Side-chain changes in a minibinder against a DUF4442 protein

The target was a DUF4442 domain-containing protein from Flavobacteriales.

Target sequence: MFKYNFFLFKDLPSAWLCGIRVNELNDKKCLVRVKHNWFNSNPFRSLYWAVQGMASELTTGMLIIKEKDNFDFNISMLVVSNSSKFLKKAKGKIVFECNDVKNIKDSFQKLTKNNPTAIIKLSSKGYDSVGDIVSEFTYEWSIKRKF

Starting minibinder, 94 residues: STPPEILEEAIDAFPQYAGTPLFMLLQLTYVFLLILRNEISLSQETIDRLRAIGEDIKKKSAEAAKTATDEDEIDLIKQLDELADMFLAYLDEQ

Modelled complex:
């Protein structure tokens, strides 16, 4: 995890300073943690929704980057839409999970010279320390294979 | 001033502002991002000076952790310690 959290500090310092850290990244899922504190709090003493957004988006983006590493080609990637539901006040340590690896792999296999672009819809769920879902995010990523 | 000159000024100023975990966190963040974002090549002399700063931060962080009781202060000290570890590991690879 050291290299992914170094990437986070270097290229996404706002997320790093908010306390966002990659806990796990493998063939099945990405886990990102963040602990509610004075800096990332909303005025009502819970984790700011935008910080939850940064953490959840990171779970999805990291999985796309990981799948890209299985190939010799380059891609561009960009979030083109997102939506969310907030189900419980996010307090304490929150862990966001994306496990939509099959959807990512299927989308990469469809990238051809005649159809170089794909939209990948991915979800990420935030869990508190007692196992309750505090929020659910959906992201649509546009990826384009560079030939 | 060039990024290497700005870095030297920041290194020289570090002892003046290293009074609290928050100031150390902000100063180390500034120095580290300055190096990374400007791709500054580090001489061995500069690496040795930066390592001394990182090791001093680790020592001060450990001391602060012994007496911290406020949760926000404890979290800040953990972030500082984590950043110092990452910084020292970066220097070891240079």
């Amino acid at each position: 995890m050291f290299k992914y959290n170094f990437f986070l500090f270097k290229d996404l310092p706002s997320a790093w300073l908010c306390g966002i850290r990659v806990n796990e990244l493998n063939d099945k899922k990405c886990l990102v943690r963040v602990k509610h504190n004075w800096f990332n709090s909303n005025p009502f003493r819970s984790l700011y929704w935008a910080v939850q957004g940064m953490a959840s988006e990171l779970t999805t983006g990291m999985l796309i980057i990981k799948e890209k590493d299985n190939f010799d080609f380059n891609i561009s990637m960009l979030v083109v839409s997102n939506s969310s539901k907030f189900l419980k006040k996010a307090k304490g340590k929150i862990v966001f999970e994306c496990n939509d690896v099959k959807n990512i792999k299927d989308s990469f296999q469809k990238l051809t010279k005649n159809n170089p672009t794909a939209i990948i819809k991915l979800s990420s769920k935030g869990y508190d320390s007692v196992g309750d879902i505090v929020s659910e995010f959906t992201y649509e990523w546009s990826i384009k294979r560079k030939f | 001033s060039t990024p290497p000159e700005i870095l030297e000024e920041a290194i020289d100023a570090f002892p003046q502002y290293a009074g609290t975990p928050l100031f150390m966190l902000l100063q180390l963040t500034y120095v580290f991002l300055l190096i990374l974002r400007n791709e500054i090549s580090l001489s061995q002399e500069t690496i040795d000076r930066l390592r001394a700063i990182g090791e001093d931060i680790k020592k001060k962080s450990a001391e602060a952790a012994k007496t911290a009781t406020d949760e926000d202060e404890i979290d800040l000290i953990k972030q500082l310690d984590e950043l110092a570890d990452m910084f020292l590991a970066y220097l070891d690879e240079q």

Every structure and binding outcome here was predicted by computation, and none was measured.

The first variant was Arg37→Asp in binder helix 2, where the arginine hydrogen-bonded to the backbone of target Lys10. This binder was predicted to underperform the starting design by a wide margin. It could not be placed reliably on the target, so there were no contacts to compare. A short, acidic side chain was probably a poor substitute for a long, basic one.

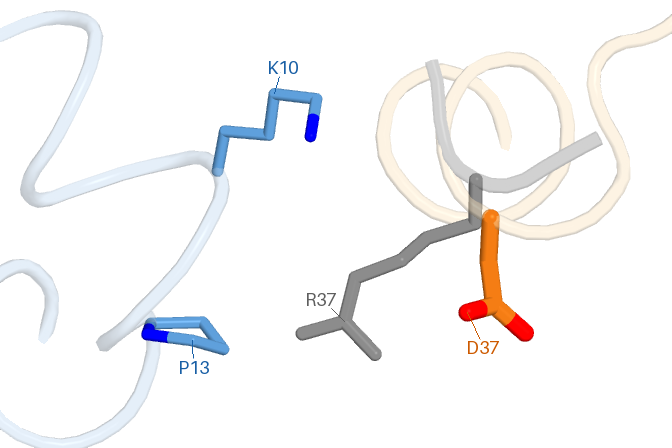
Arg37→Asp near target Lys10 and Pro13, with the old side chain in gray, the new one in orange and target residues in blue. The close-ups each come from a single predicted structure, whose polar contacts are dashed; a bond that most other predictions lack is treated as absent in the text.

Pro4→Glu changed a helix 1 residue with no lasting target contact. The modelled complex appeared about as stable as that of the starting design, which was kept. Glutamate did not engage the target either. Elsewhere, binder Asp75 traded its salt bridge with target Lys35 for a hydrogen bond to target Asn37, and binder Glu82 gained a salt bridge with target Arg33.

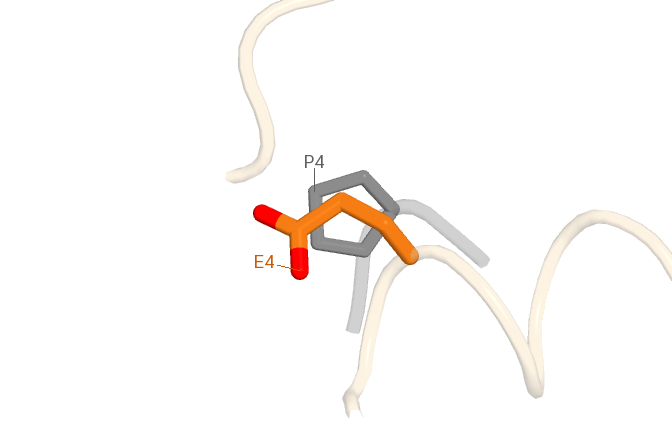
Pro4→Glu, with no target residue close enough to draw.

Next came Asp72→Phe in helix 4, where the aspartate lay against target Trp38 and hydrogen-bonded to its backbone. This variant was predicted to bind about as strongly as the starting design and was not adopted. The ring rested on target Asn37 and Trp38, which in this setting may have offset the lost hydrogen bond.

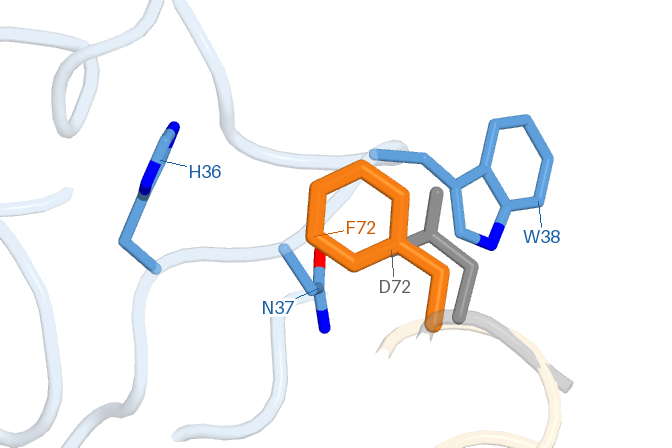
Asp72→Phe with target His36, Asn37 and Trp38.

Gln79→Val replaced a helix 4 residue that only grazed target Trp16, Leu17, Arg21 and Asn37. It yielded a binder expected to grip about as firmly as the starting design, which remained the best design so far. Valine settled against target Trp16, but this nonpolar contact apparently added little.

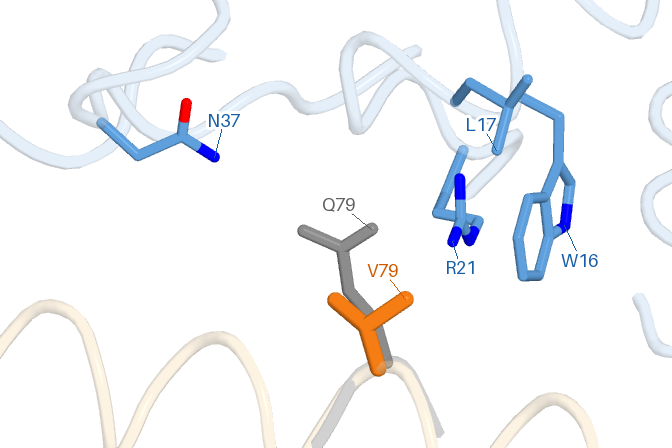
Gln79→Val with target Trp16, Leu17, Arg21 and Asn37.

Thr29→Ser removed a methyl group from a helix 2 residue resting on target Phe9. Predicted binding was greatly enhanced, and this became the best design so far. Serine still met Phe9, while binder Asp75 switched from target Lys35 to target Asn37. That switch had accompanied Pro4→Glu without benefit, so a likelier reason was that the smaller side chain let the helix fit better against the aromatic ring.

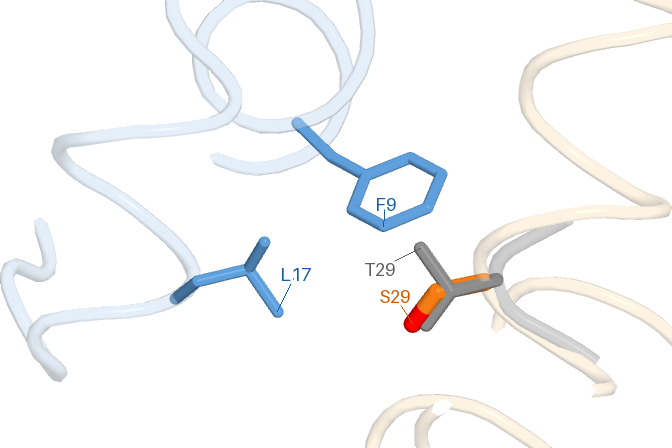
Thr29→Ser with target Phe9 and Leu17.

Leu76→Thr altered a helix 4 residue that just brushed target Trp38. Under this change the computed interface became stronger, and it was carried forward with Ser29. Threonine also just brushed Trp38, and binder Ala89 lost its contact with target Phe2. The contacts did not explain the gain.

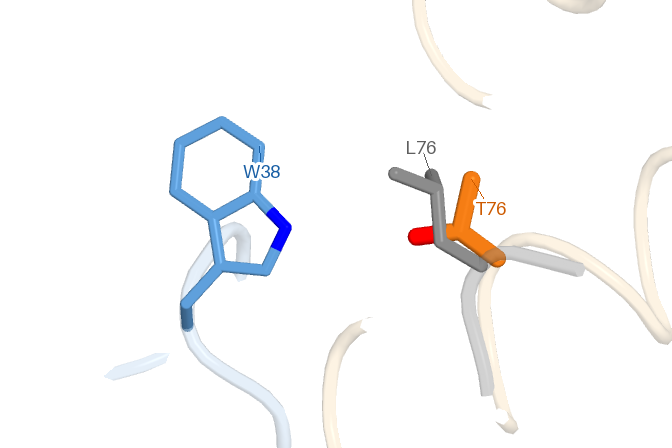
Leu76→Thr with target Trp38.

Arg37→Asn put a neutral amide in place of the arginine bonded to the backbone of target Lys10. This binder was predicted to underperform the best design so far. Asparagine scarcely reached Lys10 and made no hydrogen bond to it, probably because it was too short.

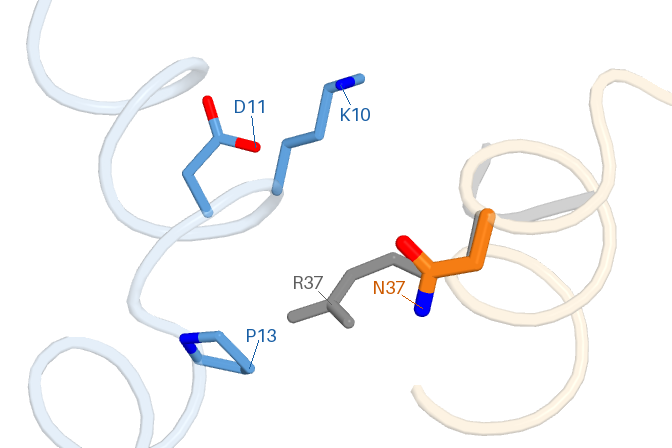
Arg37→Asn with target Lys10, Asp11 and Pro13.

Phe32→Arg replaced a helix 2 ring that lay against target Phe6 and Phe9. The modelled complex appeared far less stable than that of the best design so far. No dependable binding arrangement emerged. The likely cause was the cost of burying a charge where nonpolar rings had met.

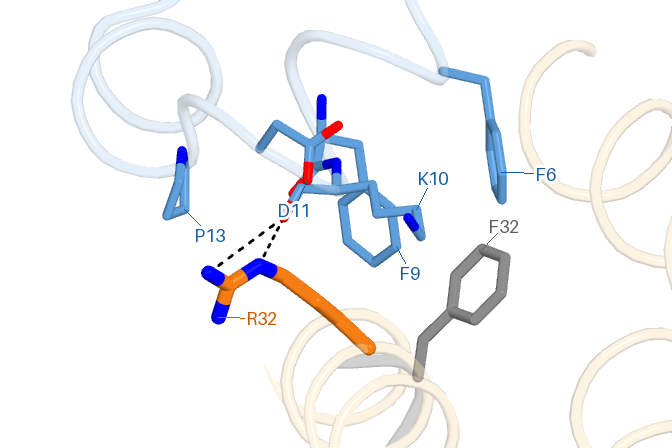
Phe32→Arg with target Phe6, Phe9, Lys10, Asp11 and Pro13.

Arg37→Tyr exchanged the arginine that reached the backbone of target Lys10 for an aromatic residue. This variant was predicted to bind far more weakly than the best design so far. Position 37 still made the hydrogen bond, so that bond alone was not enough. Together with the aspartate and asparagine variants, this suggested that arginine's length, flexibility or positive charge mattered.

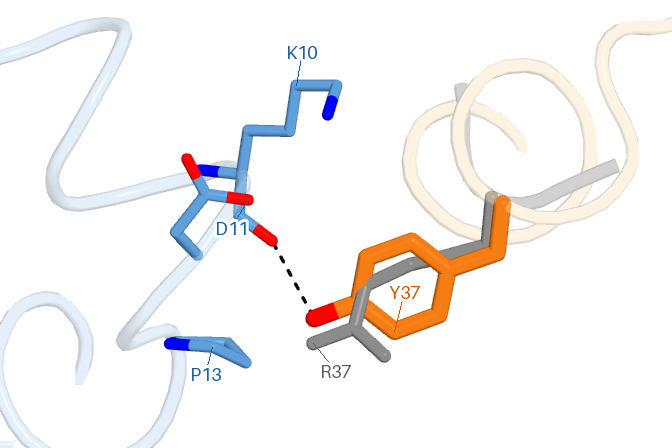
Arg37→Tyr with target Lys10, Asp11 and Pro13.

Ser41→Pro fell in a binder loop, where the serine had no persistent contact with the target. It yielded a binder expected to grip more firmly, and the change joined Ser29 and Thr76 in the best design so far. Proline had no persistent contact either, so the effect was presumably indirect. Its ring restricts the backbone and may have steadied the loop following helix 2.

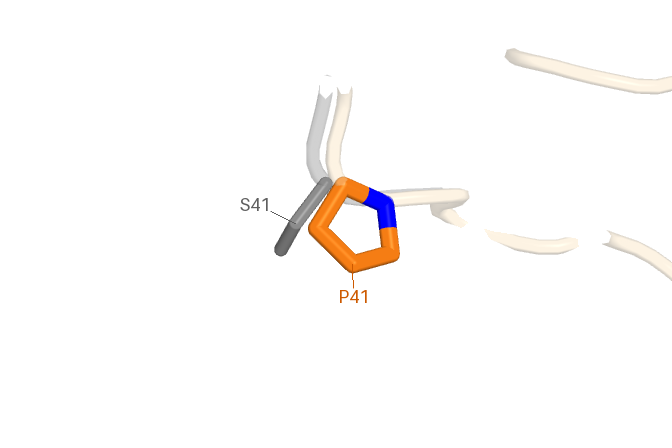
Ser41→Pro, with no target residue near enough to show.

Gln79→Met replaced the glutamine that now skimmed target Trp16, Leu17, Gly19, Arg21 and Asn37. Predicted binding was roughly preserved, and the change was not kept. Methionine lay against target Trp16 and Leu17, while binder Asp75 returned from target Asn37 to target Lys35. As with valine, extra nonpolar contact here seemed to bring no net benefit.

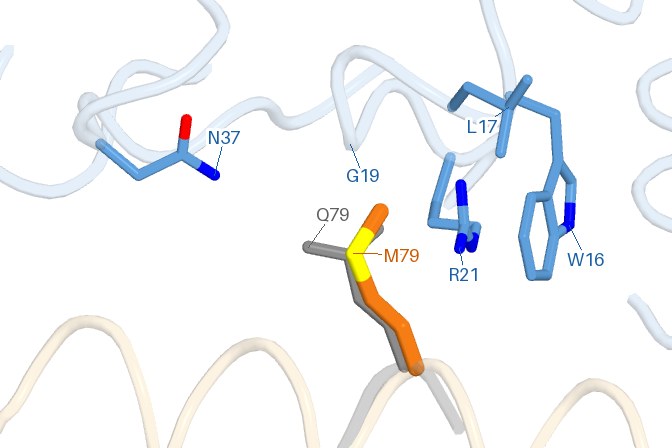
Gln79→Met with target Trp16, Leu17, Gly19, Arg21 and Asn37.

Phe32→Leu put an aliphatic side chain where the ring met target Phe6 and Phe9. Under this change the computed interface became weaker than in the best design so far. Leucine kept Phe9 but lost Phe6. Being nonpolar probably made it less harmful than arginine, yet it seemed too small to span both target rings.

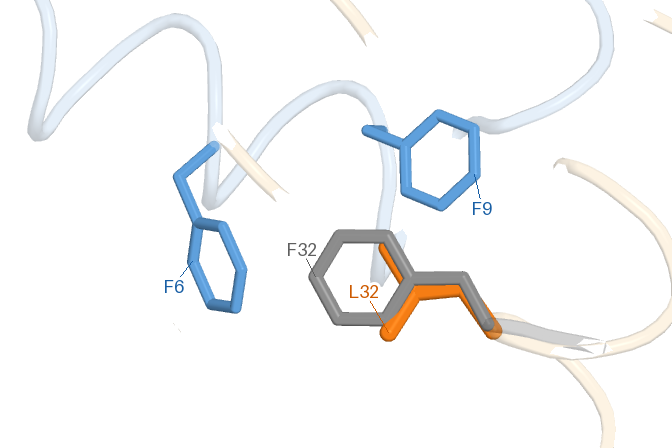
Phe32→Leu with target Phe6 and Phe9.

Asp72→Phe was tried again, now alongside Ser29, Thr76 and Pro41, with the aspartate still touching target Trp38 and bonding to its backbone. This binder was predicted to fall far short of the best design so far. As before, the ring met target Asn37 and Trp38 without the hydrogen bond. This time binder Asp75 also lost its bond to Asn37, which the starting design had lacked, and paired with target Lys35. The cost of a change evidently depended on the rest of the binder.

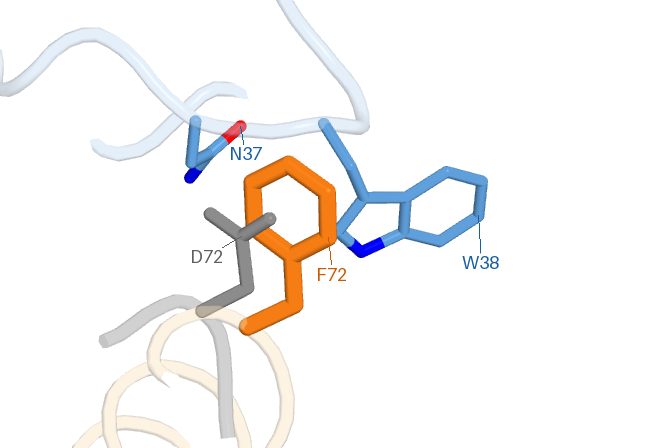
Asp72→Phe with target Asn37 and Trp38.

Asp72→Thr placed a small, neutral, polar residue at the same contact with target Trp38. The modelled complex appeared less stable than that of the best design so far. Threonine touched Trp38 but did not bond to its backbone, and binder Asp75 again moved from target Asn37 to target Lys35. A hydroxyl apparently could not stand in for the carboxylate.

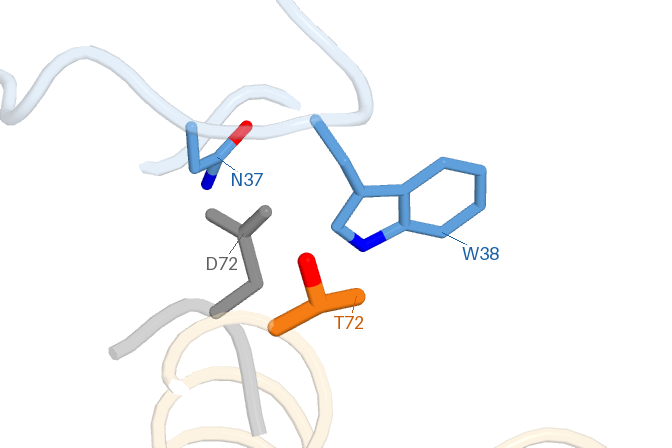
Asp72→Thr with target Asn37 and Trp38.

Asp72→Ile swapped the aspartate bonded to target Trp38 for a branched hydrocarbon. This variant was predicted to bind far more weakly than the best design so far. Isoleucine touched Trp38 without the hydrogen bond. Binder Leu25 lost contact with target Trp16, and binder Gln79 gained a hydrogen bond to the backbone of target Leu17. In this background, polarity at position 72 seemed to matter, since both nonpolar replacements cost more than threonine.

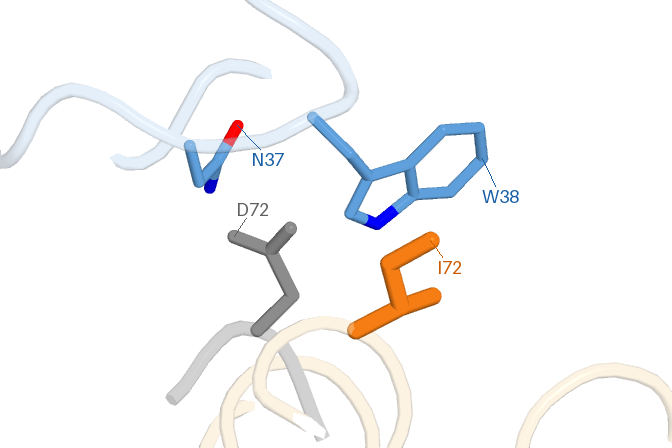
Asp72→Ile with target Asn37 and Trp38.

Leu33→Phe enlarged a helix 2 residue seated on target Phe9 and Pro13. It yielded a binder expected to grip far less firmly than the best design so far. The ring kept both partners, but binder Arg37 lost its hydrogen bond to target Lys10. The added bulk may have displaced the arginine, a helical turn away.

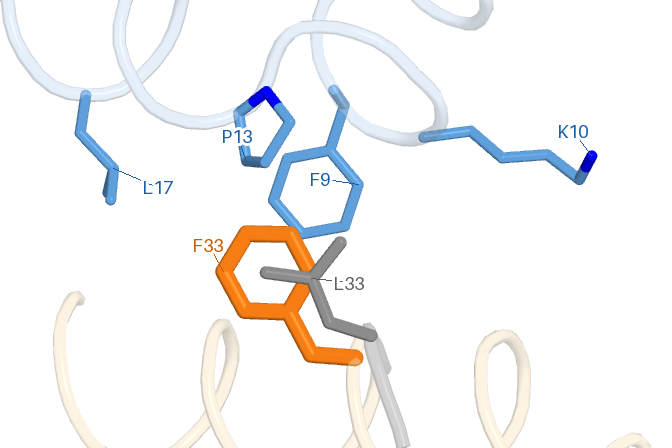
Leu33→Phe with target Phe9, Lys10, Pro13 and Leu17.

Leu83→Ile moved the branch point of a helix 4 side chain nestled against target Phe9 and Trp16. Predicted binding was greatly diminished relative to the best design so far. Isoleucine kept those contacts, but binder Leu25 lost target Trp16, and binder Asp75 left target Asn37 for target Lys35. Branching closer to the backbone may have disturbed a close fit around Trp16.

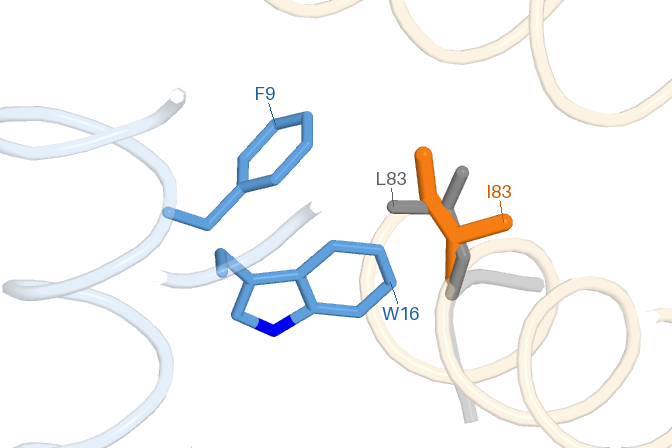
Leu83→Ile with target Phe9 and Trp16.

Met86→Gln changed a helix 4 residue lying among target Phe2, Phe6, Phe9 and Trp16. Under this change the computed interface became far weaker than in the best design so far. The binder's position on the target was left uncertain. Glutamine is close to methionine in length, but its amide was probably costly to bury among aromatic rings.

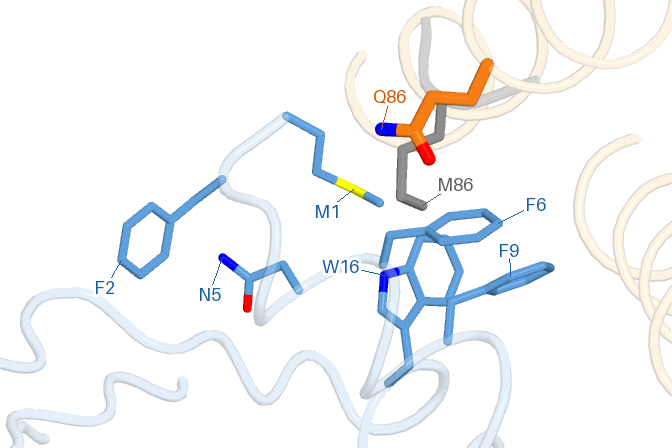
Met86→Gln with target Met1, Phe2, Asn5, Phe6, Phe9 and Trp16.

The best design overall carried Thr29→Ser + Ser41→Pro + Leu76→Thr. It was predicted to bind far better than the starting design, and its interface was modelled with confidence.

Final sequence: STPPEILEEAIDAFPQYAGTPLFMLLQLSYVFLLILRNEIPLSQETIDRLRAIGEDIKKKSAEAAKTATDEDEIDTIKQLDELADMFLAYLDEQ

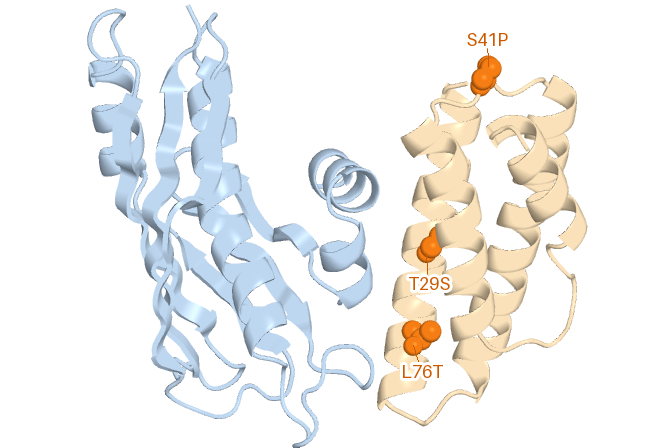
The final complex, with the target in pale blue, the binder in pale orange and the side chains that differ from the start as orange spheres.

The predictions favored closely fitted nonpolar side chains over the target's Phe2, Phe6, Phe9, Pro13 and Trp16. On the binder, that meant an aromatic ring at position 32, leucines at 33 and 83, and methionine at 86, with a small serine at 29 beside them. Binder Leu25, Leu36, Ala89 and Tyr90 also covered this surface but were not varied.

Around that core, the predictions favored binder Arg37 and Asp72, which bonded to the backbone of target Lys10 and Trp38, respectively. Binder Glu71, Asp75 and Glu82 made further polar contacts whose value was not tested. Threonine at 76 and proline at 41 were preferred despite little or no target contact, while the changes at 4 and 79 made little difference. The changes to avoid, as predicted, were charge or a smaller side chain at 32, extra bulk at 33, branching near the backbone at 83, a polar amide at 86, and the loss of Arg37 or, in the improved binder, Asp72.